# Side-chain replacements in a minibinder against a Cytophagales protein

The surface covered by the binder consisted mostly of loops, with a small contribution from strands, and mixed hydrophobic side chains with polar and charged ones. It belonged to a carboxypeptidase regulatory-like domain-containing protein from Cytophagales, and the sequence used may represent a single domain.

Target sequence: MKHLFIPILVFFVISCKSMQAQKIEQGITGTVRWYEGNMMPGPDTKTNEGQAVEREIHIYELVTMQAAHREGELYKDVPSKLVTTIMTDRSGNFSVSLPPGRYSLFTKEEDGLFANTFDGEGNINPVTVKEGKVTEVKININYKAYY

Starting binder, a helical minibinder of 72 residues: DEKEKLKRALKDLIEKAKALKEKAKNPEYRKKIQKLIEEAEEMLKRGKYYDQRKLIDLLFEYYRLKKAVESE

Folding the sequences together gives this model.
Amino acid sequence: MKHLFIPILVFFVISCKSMQAQKIEQGITGTVRWYEGNMMPGPDTKTNEGQAVEREIHIYELVTMQAAHREGELYKDVPSKLVTTIMTDRSGNFSVSLPPGRYSLFTKEEDGLFANTFDGEGNINPVTVKEGKVTEVKININYKAYY
Amino acid sequence: DEKEKLKRALKDLIEKAKALKEKAKNPEYRKKIQKLIEEAEEMLKRGKYYDQRKLIDLLFEYYRLKKAVESE
Repeated sequence: MKHLFIPILVFFVISCKSMQAQKIEQGITGTVRWYEGNMMPGPDTKTNEGQAVEREIHIYELVTMQAAHREGELYKDVPSKLVTTIMTDRSGNFSVSLPPGRYSLFTKEEDGLFANTFDGEGNINPVTVKEGKVTEVKININYKAYY
Repeated sequence: DEKEKLKRALKDLIEKAKALKEKAKNPEYRKKIQKLIEEAEEMLKRGKYYDQRKLIDLLFEYYRLKKAVESE
């Protein structure tokens, strides 16, 4: 009298397929690539394409360089509100639904948080989410790249 | 376009640093701001705005000096 178990299992498998096609209507989508360079001679170098990587992305309410605490190449203290965290997939892709607003994006590294972009007001890696829109970003982690 | 964004950020930093130097009363701050301007202008002249690490260091120095000048 245990034949009901098999149909239930098949039903759950069918329900999981929708996660692969999930699309967001409002928020942020993008990629993360890792760069570390060996020494490259000369002024003209061929571009290292970087590696697609799995990284934890920390999304804060917008924060300035003046307000955050950085030690070496990494941020140790970000005083704005942490809104959410997400993980990139094996191809370095991510998507996250967010309310409209302005955010600062960091990647979690072993010894702190990384961000390498800014605007003219000193906002760290700023991303604006508009109502009903998806903002695309490219994140390049390059603090271990050098000549 | 990433290259162009970094170039614009560097030019904007130079403009802001020059304005900050005019406001600074302490000669030591004026000297440090002048050094910052010279490093940023050299970076712009040689086309080293690709070096995001150096640009970020210059921006942090600018904000440190700005805070010091505002506390005069």

All structures and effects came from comparing computed models, and none was measured. Each variant was built on the best design up to that point, called the current lead, and compared with it. Replacements always refer to binder residues.

## The faces of helices 1 and 3

Variant 1 combined K16H in helix 1 with I56M in helix 3. The starting design could not be placed reliably on the target, so neither original residue had known partners. Predicted affinity decreased. The variant's placement was also uncertain, leaving no contacts to explain the result.

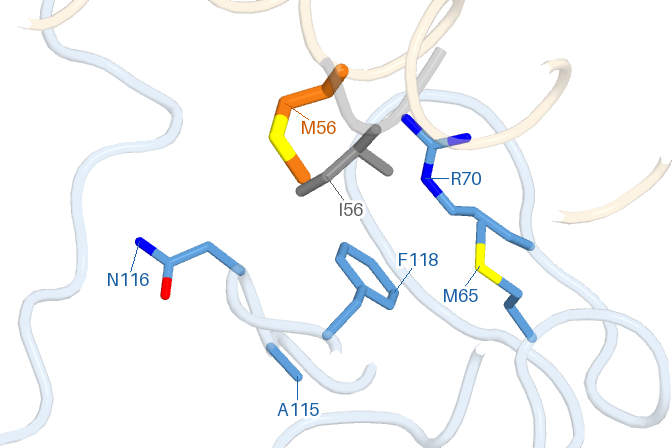
I56M is shown with target M65, R70, N116 and F118, with the old side chain in gray, the new one in orange and target residues in blue. Throughout, dashed lines are the polar contacts of just the one model drawn; the text goes by what most predictions agree on, which may be fewer bonds.

Variant 2, Q52S/D57P, changed two polar residues of helix 3, neither with assignable contacts. The pair lowered predicted affinity, and the binding mode stayed unresolved. Proline lacks the backbone NH used in helical hydrogen bonds and may have disturbed the helix, although its effect was not separated from that of the serine.

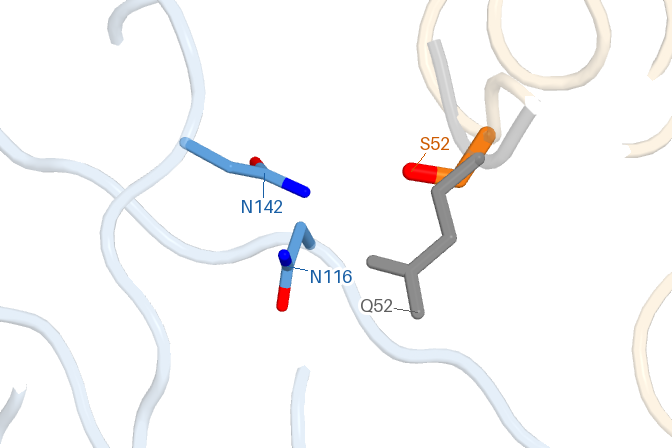
Q52S is shown with target N116 and N142.

In variant 3, K16Y/F60W put large aromatic rings on helices 1 and 3, at positions whose partners were unknown. A decrease in predicted affinity followed. The added ring surface did not produce a well-defined complex.

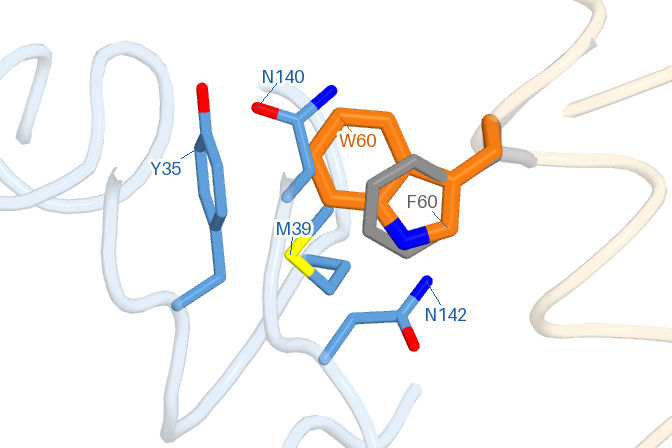
F60W is shown with target Y35, M39, N140 and N142, with the old binder laid onto the new pose.

Variant 4 carried I56Y alone, exchanging a branched aliphatic residue without established contacts for a phenol. Predicted affinity fell. Tyrosine was therefore unfavorable here in the starting sequence, but the model was too uncertain to show why.

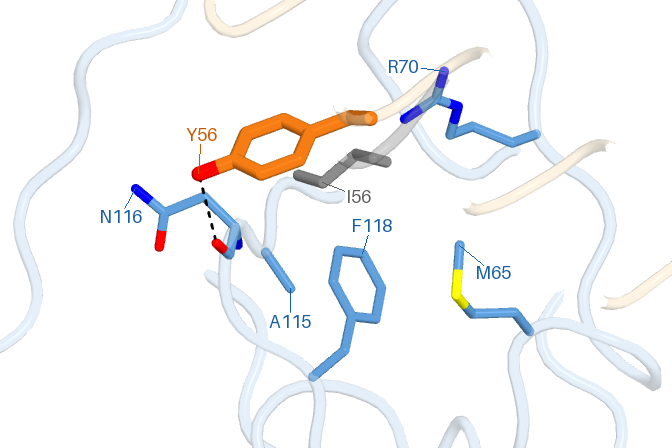
I56Y is shown with target M65, R70, N116 and F118.

Variant 5, Y63R, replaced a helix 3 aromatic, likewise without known partners, with a flexible cation. This reduced predicted affinity. No dependable arrangement emerged, so the lost ring and the added charge could not be told apart as causes.

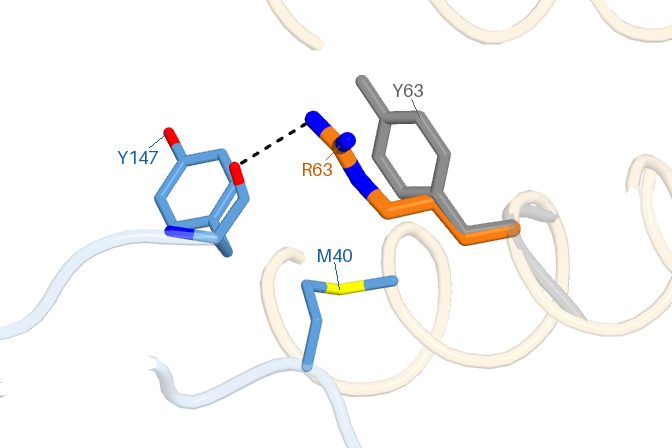
Y63R is shown with target M40 and Y147, with the old binder laid onto the new pose.

Variant 6, K16I/R53I, exchanged a basic residue on each of the two helices for isoleucine, and neither had defined contacts beforehand. Predicted affinity went down, and the binder still had no settled position. Isoleucine cannot form side-chain hydrogen bonds or salt bridges, which may have contributed.

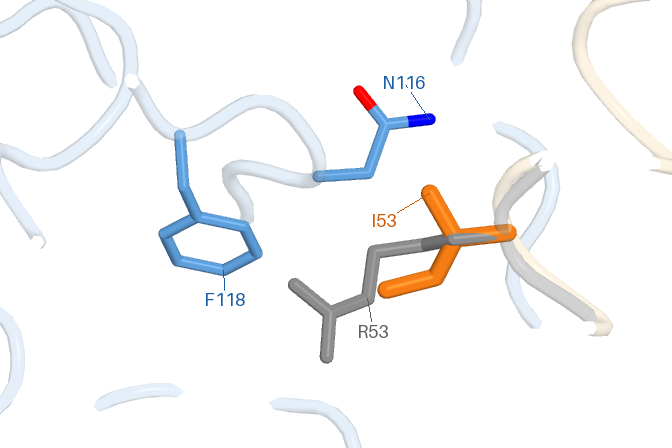
R53I is shown with target N116 and F118, with the old binder laid onto the new pose.

Variant 7, Q52E, turned an amide with no established partner into a carboxylate of similar shape. Predicted affinity was essentially unchanged, and the starting design remained the current lead. With both complexes poorly defined, this said little about the position's charge preference.

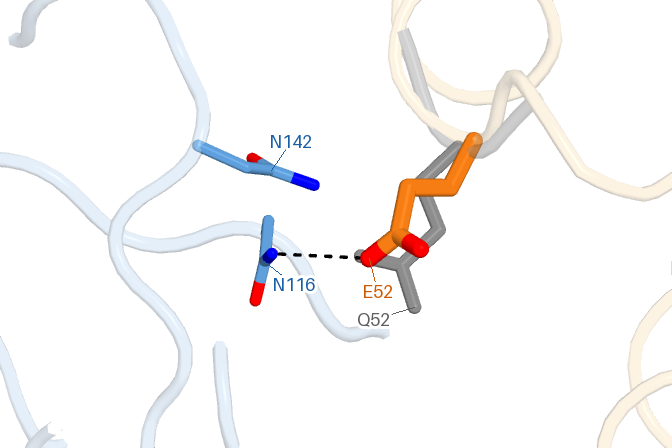
Q52E is shown with target N116 and N142.

Variant 8 paired D12F in helix 1 with I56V, adding a ring at one position and shortening the other. Neither old residue had reliable contacts. The combination decreased predicted affinity, and its equally uncertain model offered no explanation.

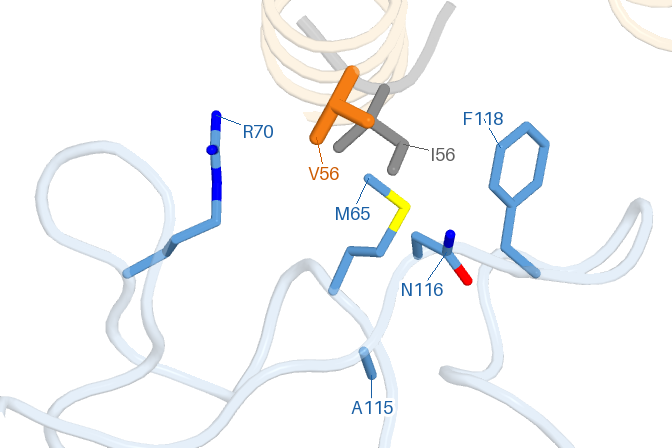
I56V is shown with target M65, R70, N116 and F118.

## The middle and later turns of helix 3

Variant 9, F60H/Y63F, altered two aromatics about one helical turn apart, both without assignable partners. Predicted affinity increased, and this variant became the current lead. The binder now had a well-defined position. Its H60 lay against target M65, R70 and Y75 and hydrogen-bonded to Y75, while its F63 contacted target M65, Q66, E121 and G122.

Histidine plausibly suited a partly polar site by offering both a flat ring and hydrogen bonding. Phenylalanine could rest against methionine and loop backbone with no hydroxyl to accommodate. Because the replacements came together, neither could be credited alone.

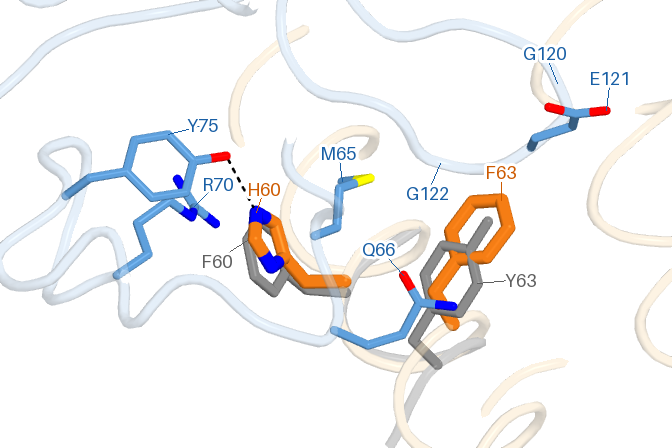
F60H and Y63F are shown with target M65, Q66, R70, Y75, E121 and G122.

Variant 10, R64V, replaced the neighboring arginine, which had no persistent contact with the target. Predicted affinity stayed about level, and the replacement was not kept. V64 touched target Q66, and binder E2, I56 and F63 gained contacts with target Y147, R70 and G120, respectively. Meanwhile, binder K16, Q52 and R53 lost hydrogen bonds to the backbone of target G120, N116 and A145. These gains and losses may have offset each other.

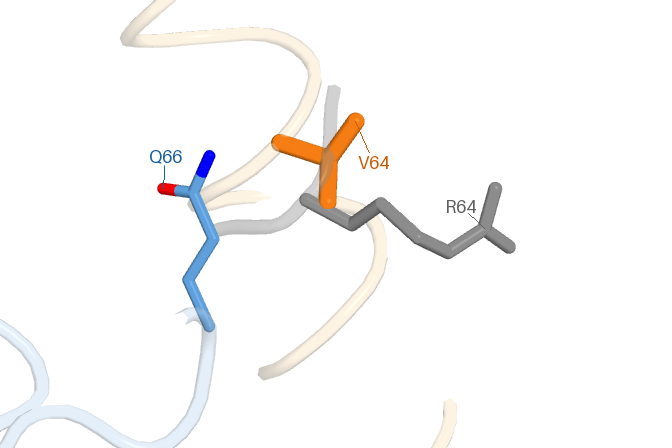
R64V is shown with target Q66.

## The start of helix 3 and the adjoining surface

Variant 11, D51N, neutralized an aspartate in the loop preceding helix 3 that did not consistently touch the target. Predicted affinity rose, and N51 was carried forward. The asparagine made no steady contact either. Elsewhere, binder E2 met target Y147, binder I56 met target R70, and binder H60 hydrogen-bonded to the backbone of target M65. The backbone bonds made by binder K16, Q52 and R53 were lost.

Much the same rearrangement had accompanied R64V without benefit, so the contacts did not explain the gain. Removing a negative charge may have helped at a site containing the acidic target residues E73, D119 and E121.

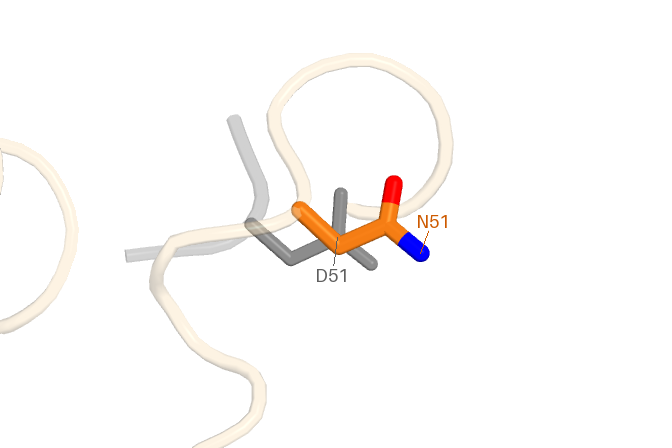
D51N is shown, with no target residue close enough to be drawn.

Variant 12 combined L6Q with I56Y. Binder L6, in helix 1, had no lasting target contact, whereas I56 sat against target R70, N116 and F118. The pair increased predicted affinity and became the current lead. Q6 stayed clear of the interface, and Y56 contacted target M65, R70 and F118 as the binder shifted. Binder A9 reached target D119, and binder K16 and R53 hydrogen-bonded to the backbone of target G120 and N142, respectively. The binder gave up the E2 contact with target Y147, the D57 salt bridge with target R70 and the H60 bond to the backbone of target M65.

A broad ring could plausibly span the methionine, arginine and phenylalanine of this patch. However, I56Y alone had lowered predicted affinity in the starting design. Any benefit from it probably depended on the intervening replacements or on L6Q, whose share was not isolated.

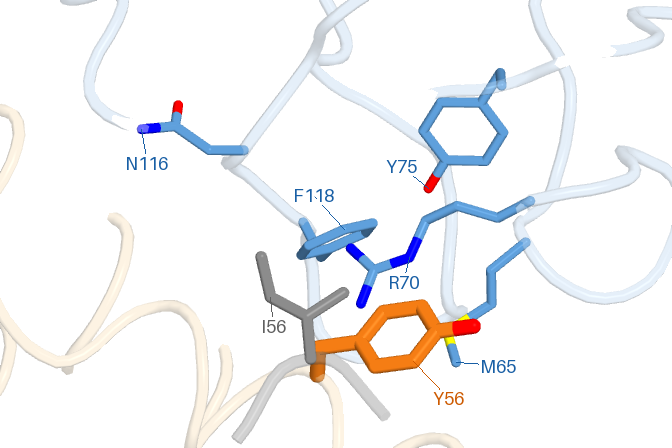
I56Y is shown with target M65, R70, Y75, N116 and F118.

## Helix 3 along the target loops

Variant 13 was L13A/F63Y. Binder L13, in helix 1, had no stable target contact, while F63 rested on target M65, Q66, E121 and G122. Predicted affinity decreased sharply, and the binder could no longer be placed reliably. The hydroxyl may have fitted poorly between the target loops, and shortening the leucine may have loosened the binder's own packing.

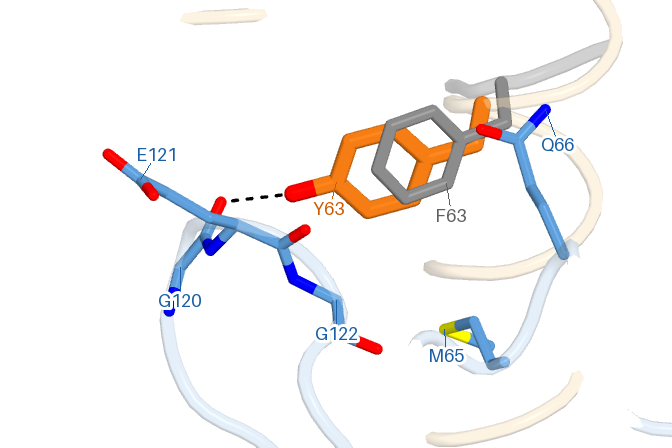
F63Y is shown with target M65, Q66, G120, E121 and G122.

Variant 14, Q52R/L59Y, enlarged two helix 3 residues. Q52 had touched and hydrogen-bonded to target N116, and L59 had nestled against target M65, F118 and G120. The result was a large drop in predicted affinity, with no trustworthy binding mode left. Arginine may have disrupted the amide pairing, or tyrosine may have crowded the leucine's hydrophobic site.

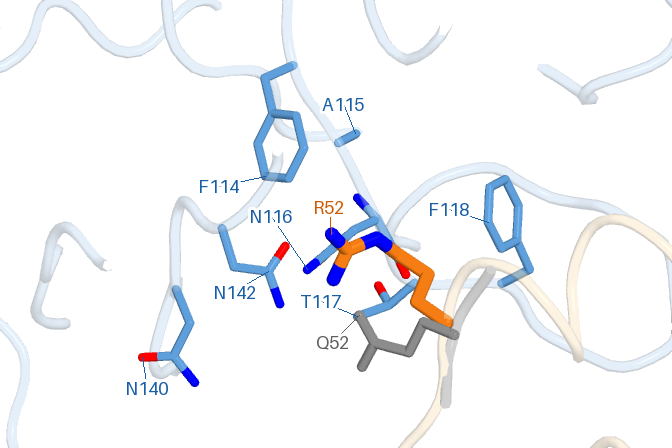
Q52R is shown with target F114, N116, F118 and N142, with the variant laid onto the earlier design's pose.

Variant 15 paired F63Y with S71K. F63 occupied its site on target M65, Q66, E121 and G122, whereas S71, near the binder's C terminus, made no regular contact. Predicted affinity fell steeply. Y63 still touched target Q66 and E121 and hydrogen-bonded to the E121 backbone, but it lost M65 and G122. K71 found no steady partner. The hydroxyl may have drawn the ring out of its seat, with the new bond failing to repay the lost packing.

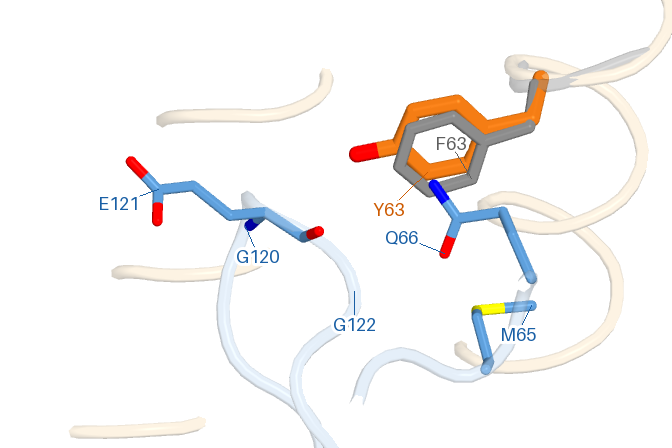
F63Y is shown with target M65, Q66, G120, E121 and G122.

Variant 16, F63Y/K67A, changed the same packed phenylalanine together with a helix 3 lysine that had no sustained target contact. A large decrease in predicted affinity resulted, and the complex became poorly defined. F63Y was never tested alone, but similar losses with three different accompanying replacements pointed to the hydroxyl as the likely common cause.

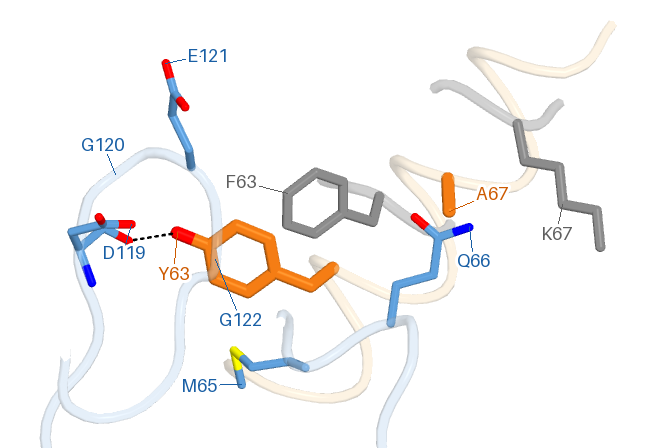
F63Y and K67A are shown with target M65, Q66, D119, G120, E121 and G122.

## What the target favors

The best design was variant 12, carrying L6Q/D51N/I56Y/F60H/Y63F. Its predicted affinity was far above that of the start, and its interface was modelled with confidence.

Final sequence: DEKEKQKRALKDLIEKAKALKEKAKNPEYRKKIQKLIEEAEEMLKRGKYYNQRKLYDLLHEYFRLKKAVESE

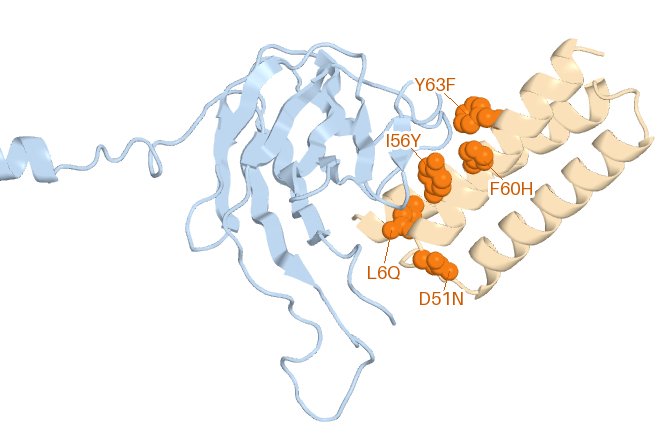
The whole final complex is shown with the target in pale blue, the binder in pale orange and the side chains that differ from the start as orange spheres.

Helix 3 carried most of the interface, with binder Y56, L59, H60 and F63 gathered around target M65. The predictions favored phenylalanine at 63, between the target loops, and leucine at 59, against target F118 and G120. They also favored tyrosine at 56, across target R70 and F118, and histidine at 60, although each succeeded only in combination and H60 ultimately touched only M65.

Around this center, the models favored keeping polar side chains. Binder Q52 hydrogen-bonded to target N116, and binder R53 formed a salt bridge with target E73 and bonded to the backbone of target N142 and A145. From helix 1, the small A9 met target D119 and K16 bonded to the backbone of target G120. Just outside the interface, neutral asparagine was preferred to aspartate at binder position 51.

The predictions argued most consistently against tyrosine at 63. With less certainty, because they came from paired replacements, they also disfavored enlarging 52 and 59 together, placing proline in helix 3 and exchanging K16 and R53 for hydrophobic residues.